Side-chain swaps in a minibinder against a bacterial bAvd-like protein

The target was a bAvd-like domain-containing protein from Bacteria.

Target sequence: MALYYHLPVYKASYDLLLAIFLLTKNFSREYKYTIGEDLKKTAAEMILNIYRANSAAAKKEIIQKARENLEVIRLYTRLLKDLKQISAEKLIQVNELIESVSRQTAGWQNSSK

Starting binder sequence: MSEEKKVTYEELIKILKEVGAKNPEKFIDEDKSVYYIVRPEKKGAHVQVWRDGEKLAEFKVNIDKNGESYYYPVN

Co-folded model of the target and the binder:
């Protein structure tokens, strides 16, 4: 348990999860309980897959599920910007977190069996 | 020859920058209750996180040919 929070990949994933929850906090009702809720659930699933991968002997498939969750997050955040529900500045900040998780999970997946 | 060094957070960040990692403080939060054992490598570093003689975490930092760094667990 304590091991996972000192891992950079876990920190990056938690920071993204937190950013998603803060991002969706003030959504209008039209978006909050639709794309906002889906986005939060997807981010939660992503970090759960990272946690599970850390405990698994064979990690590649579980890491791949986390990377698929990340691509959904990428799609939804771009969509929210195009719908003017988040600013371009906010999208840039979230994208930096997304790319951090992407880079780390790719490296982890390539070093795993 | 790479030598392991027992370091604090500040020195870890300095060493990671010296091996080419950009903005390593964005990847590693300071925790004053731990110490680090770091081994610089040709294209990165190997890092262990310890508290009171117990290893808490272990990860690698790699610098790719474009100068981008990435971190992944060793387990």

All structures and outcomes below are computed predictions, and none was measured in the laboratory.

1. D31N/V49A left predicted binding essentially unchanged, and the starting design remained the incumbent. The binder's loop residue D31 had hydrogen-bonded to target H6, while V49, on the second strand, lay against the same histidine. Asparagine only grazed H6, and alanine made no lasting contact.

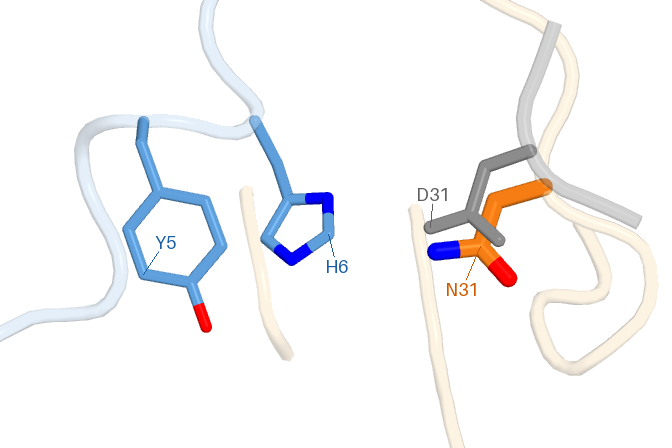
The D31N swap beside target Y5 and H6, with the old side chain gray, the new one orange and target residues blue. Dashes in these pictures mark polar contacts in a single prediction; only those that persist from model to model count as bonds in the text.

2. K26E made no appreciable difference to predicted binding and was not kept. Lysine and glutamate alike only brushed target K11 from this binder loop, so the reversed charge apparently had little to act on.

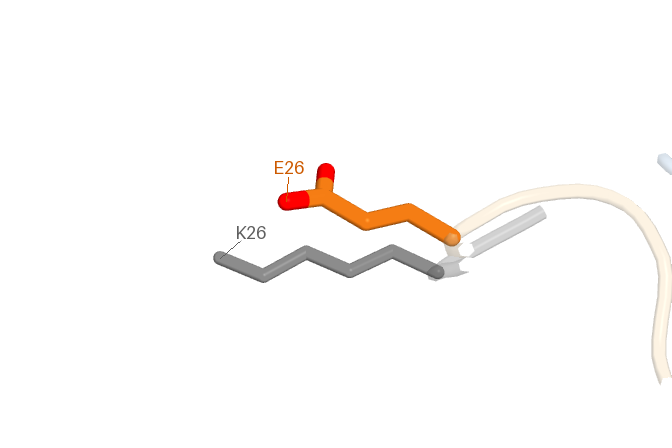
The K26E swap, with no target residue near enough to draw.

3. A57L/N75F was predicted to weaken binding severely and was discarded. Binder A57, on the third strand, had rested against target H6 and L7, and the terminal N75 had hydrogen-bonded to target N54 and touched K59. The mutant could not be placed reliably on the target. Crowding at 57 or lost hydrogen bonds at 75 could have been responsible.

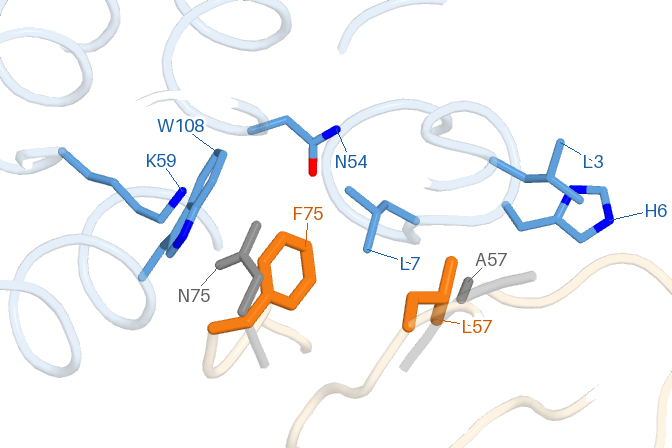
The A57L/N75F swaps among target L3, H6, L7, N54, K59 and W108.

4. D31N alone sharply weakened predicted binding and was rejected. Where aspartate had hydrogen-bonded to target H6, there was now no dependable model of the complex. Yet the same swap had been tolerated alongside V49A, a difference the contacts did not explain.

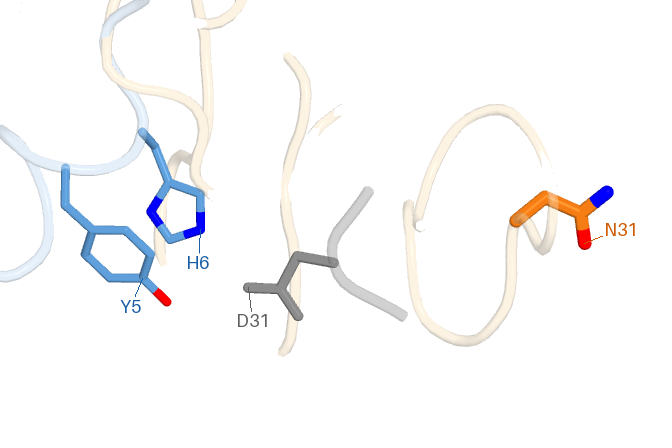
The D31N mutant laid onto the earlier design's pose, with target Y5 and H6.

5. D29N was predicted to strengthen binding and became the incumbent. The loop aspartate had formed a salt bridge with target K11. Asparagine gave this up but stayed against K11, met target Y5 and hydrogen-bonded to its backbone; the backbone of binder K26 also gained a hydrogen bond to K11. An amide can donate hydrogen bonds where a carboxylate cannot, which plausibly helped seat the loop.

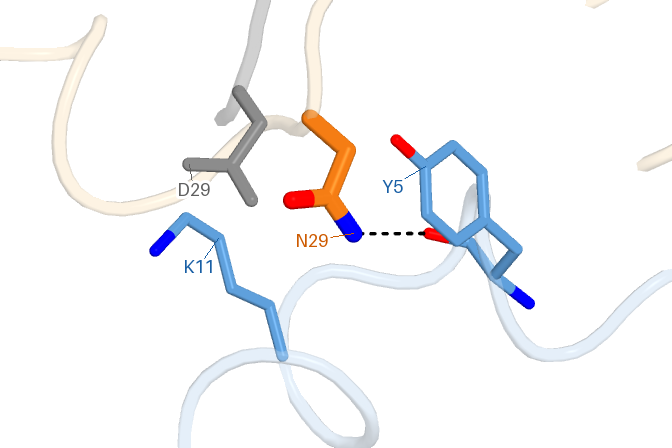
The D29N swap beside target Y5 and K11.

6. S69D had no clear effect on predicted binding and was set aside. Serine, on the binder's fourth strand, had only skimmed target R103. Aspartate found no stable partner, despite the arginine's opposite charge.

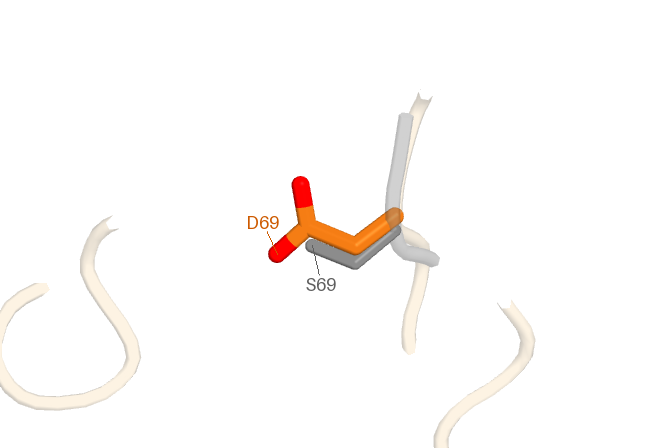
The S69D swap, with no target residue within drawing range.

7. N29L/Y72W weakened predicted binding, so the incumbent stood. Leucine still touched target Y5 but lost the backbone hydrogen bond and the contact with K11. On the fourth strand, Y72 had covered target G107, W108 and S111, whereas tryptophan reached only the first two. Binder F27 newly met target Q104. The lost polar anchor at 29 was a plausible cause, though this mutant could not separate the swaps.

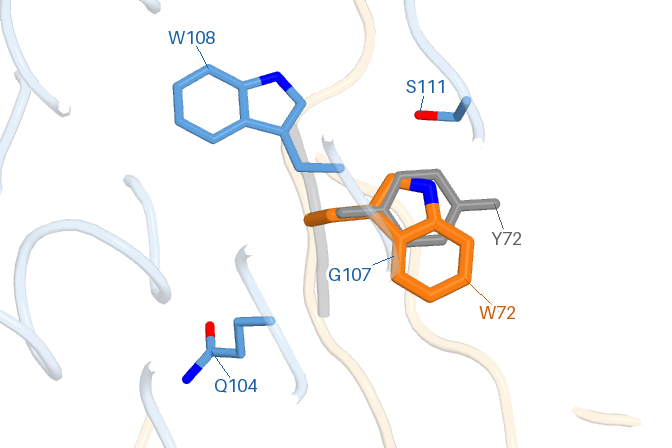
The Y72W swap with target Q104, G107, W108 and S111.

8. With F59W, binding was predicted to strengthen, and the mutant took over as incumbent. Phenylalanine, on the third strand, had leaned on target P8. Tryptophan kept that contact, extended to L7 and hydrogen-bonded to the backbone of H6, although binder A57 lost touch with L7. The indole offers both a broader face and an NH donor, which probably suited this mix of nonpolar side chains and accessible backbone.

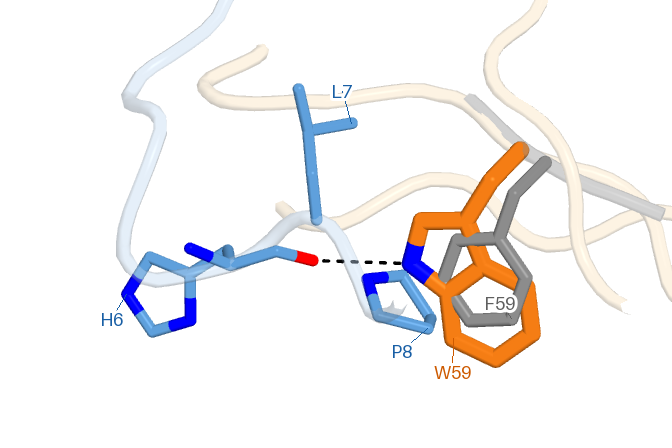
The F59W swap against target H6, L7 and P8.

9. G53N/Y70A also strengthened predicted binding, and both swaps were carried forward. Binder loop position 53 had no persistent target contact before or after. On the fourth strand, Y70 had lain against target R103 and G107; alanine retained only R103, while binder E68 and Y71 gained contact with target R103 and Q104, respectively. Removing the ring may have let the strand settle against the helix, but a contribution from G53N could not be excluded.

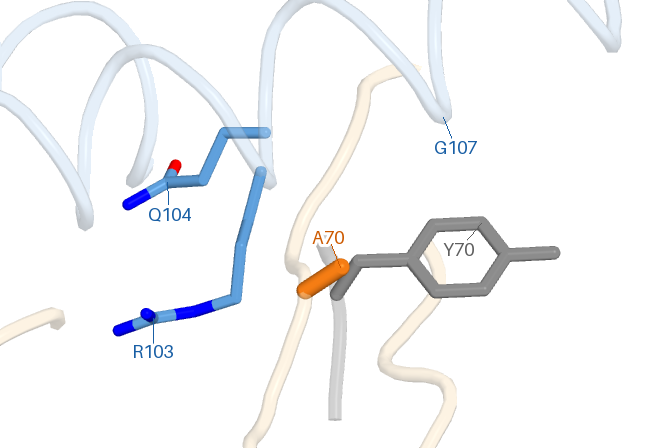
The Y70A swap near target R103, Q104 and G107.

10. A57L/W59S greatly weakened predicted binding and was dropped. Leucine touched target H6 and L7, as alanine did in the current incumbent, but serine lost all of the tryptophan's interactions with H6, L7 and P8. Binder Y71 also left target Q104 and binder P73 left target V9, although binder F27 reached Q104. Loss of the indole was the likeliest explanation, but A57L, never tested alone, remained suspect.

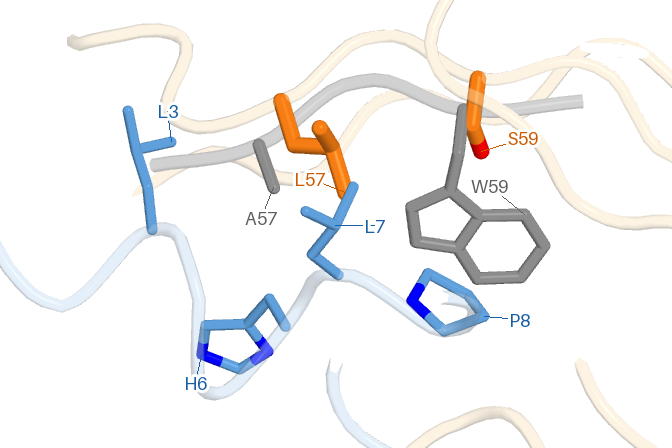
The A57L/W59S swaps with target L3, H6, L7 and P8.

11. I28W was predicted to weaken binding drastically and was not retained. The loop isoleucine had made only glancing contact with target P8 and K11, and the mutant yielded no credible bound arrangement. The large ring may have crowded the interface or distorted the binder's own loop.

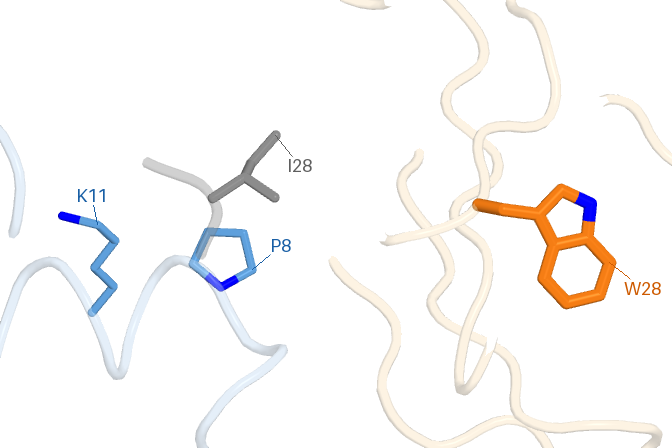
The I28W mutant superimposed on the earlier design's pose, with target P8 and K11.

12. Y72W on its own strengthened predicted binding and gave a new incumbent. Tryptophan covered target G107, W108 and S111, as tyrosine had, and added a hydrogen bond to S111; binder F27 also came against target Q104. Glycine leaves a flat patch on a helix, which likely welcomed the wider ring. This cast suspicion on N29L in mutant 7, although the surrounding binder had since changed.

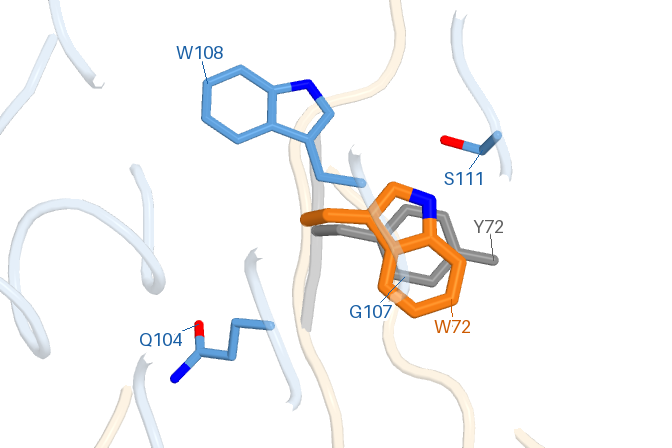
The Y72W swap alongside target Q104, G107, W108 and S111.

13. F27L/N29D left predicted binding about level, and the incumbent was kept. Binder residue 27 exchanged target Q104 for P8 and A12, and binder A70 picked up Q104. Aspartate at 29 touched only target K11, and the hydrogen bonds from N29 to Y5 and from binder K26 to K11 disappeared. The new packing may have offset those losses.

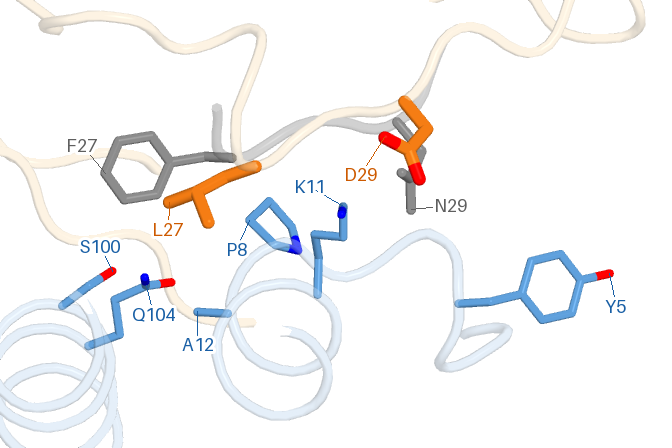
The F27L/N29D swaps amid target Y5, P8, K11, A12, S100 and Q104.

14. K26R was neutral for predicted binding and was not adopted. Both residues hydrogen-bonded to target K11 through their backbone, consistent with the indifference to side chain seen with K26E.

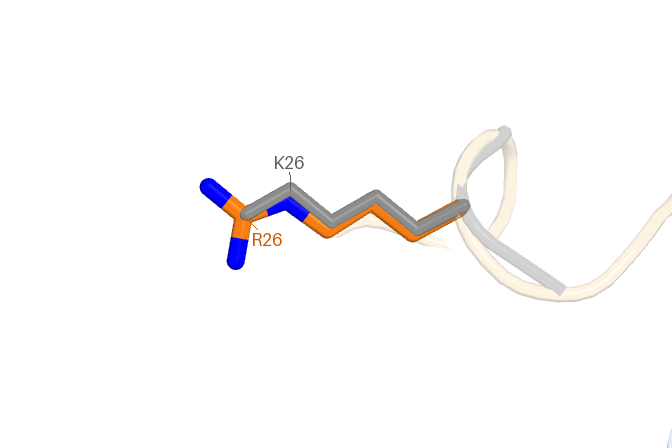
The K26R swap, with no target residue close enough to appear.

15. Predicted binding weakened markedly with A70F, and alanine stayed. Phenylalanine still met target R103, but binder E68 lost its packing and salt bridge with that arginine, and binder F27 lost target Q104. A regained hydrogen bond from binder N75 to target N54 did not compensate. Together with mutant 9, this suggested that a ring at 70 interfered with its neighbours' contacts.

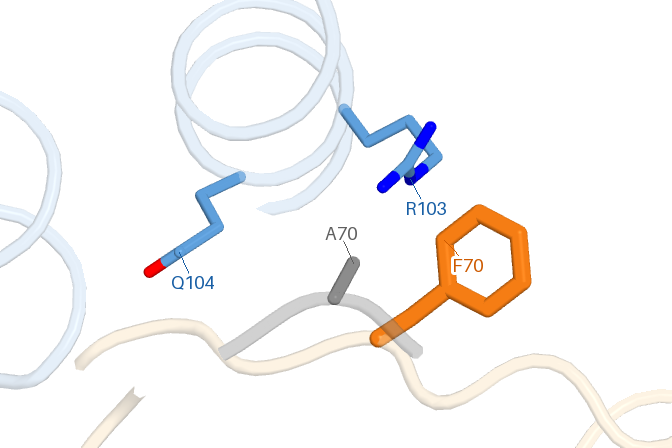
The A70F swap next to target R103 and Q104.

16. N29F/R51T was predicted to weaken binding and did not displace the incumbent. Phenylalanine lay against target Y5 and K11 but could not supply asparagine's hydrogen bond to the Y5 backbone. On the second strand, threonine lost the marginal contact of binder R51 with target H6. The result echoed mutant 7, although neither isolated position 29.

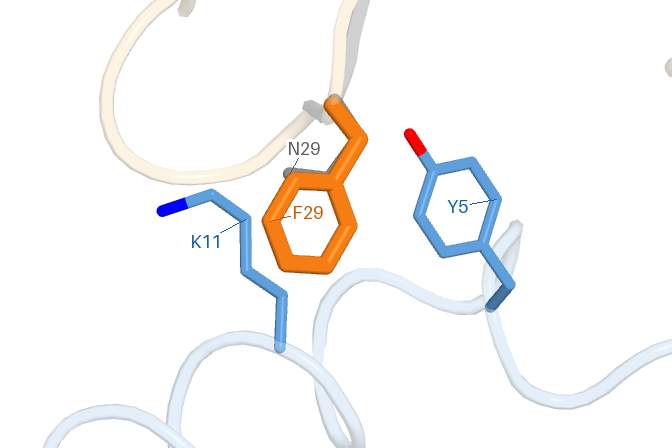
The N29F swap beside target Y5 and K11.

The best design overall was mutant 12, carrying D29N/G53N/F59W/Y70A/Y72W. Its interface was confidently modelled, and it was predicted to bind far more strongly than the starting design.

Final binder sequence: MSEEKKVTYEELIKILKEVGAKNPEKFINEDKSVYYIVRPEKKGAHVQVWRDNEKLAEWKVNIDKNGESAYWPVN

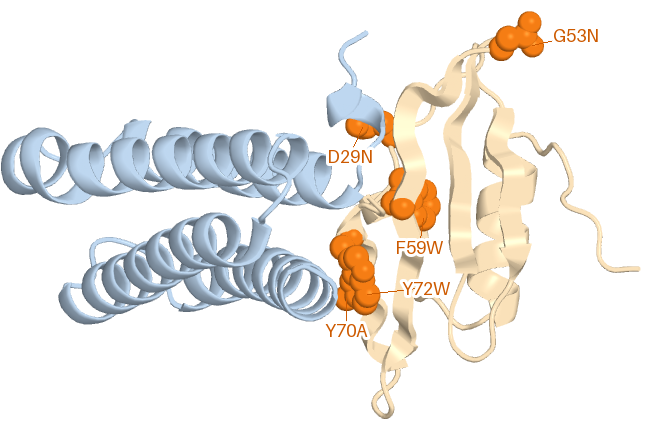
The whole final complex, with the target pale blue, the binder pale orange and side chains that differ from the start as orange spheres.

The predictions favored a binder that engaged two regions of the target, Y5 to K11 and the helical face from R103 to S111, with side chains combining packing and hydrogen bonding. In the first, they favored tryptophan at binder 59 against target H6, L7 and P8, and asparagine at binder 29 to bond to the backbone of target Y5. Aspartate at binder 31 was the safer partner for target H6, on mixed evidence.

In the second, they favored tryptophan at binder 72 over target G107, W108 and S111, and a small residue at binder 70, with E68 paired to target R103. Binder Y71 and P73, never varied, bridged the two regions. Bulky rings at binder 28 and 70 were disfavored. So, with less certainty because they came in pairs, were hydrophobic replacements at 29 and 75, leucine at 57 and serine at 59. Altering the charge at binder 26 or 69 brought no predicted gain.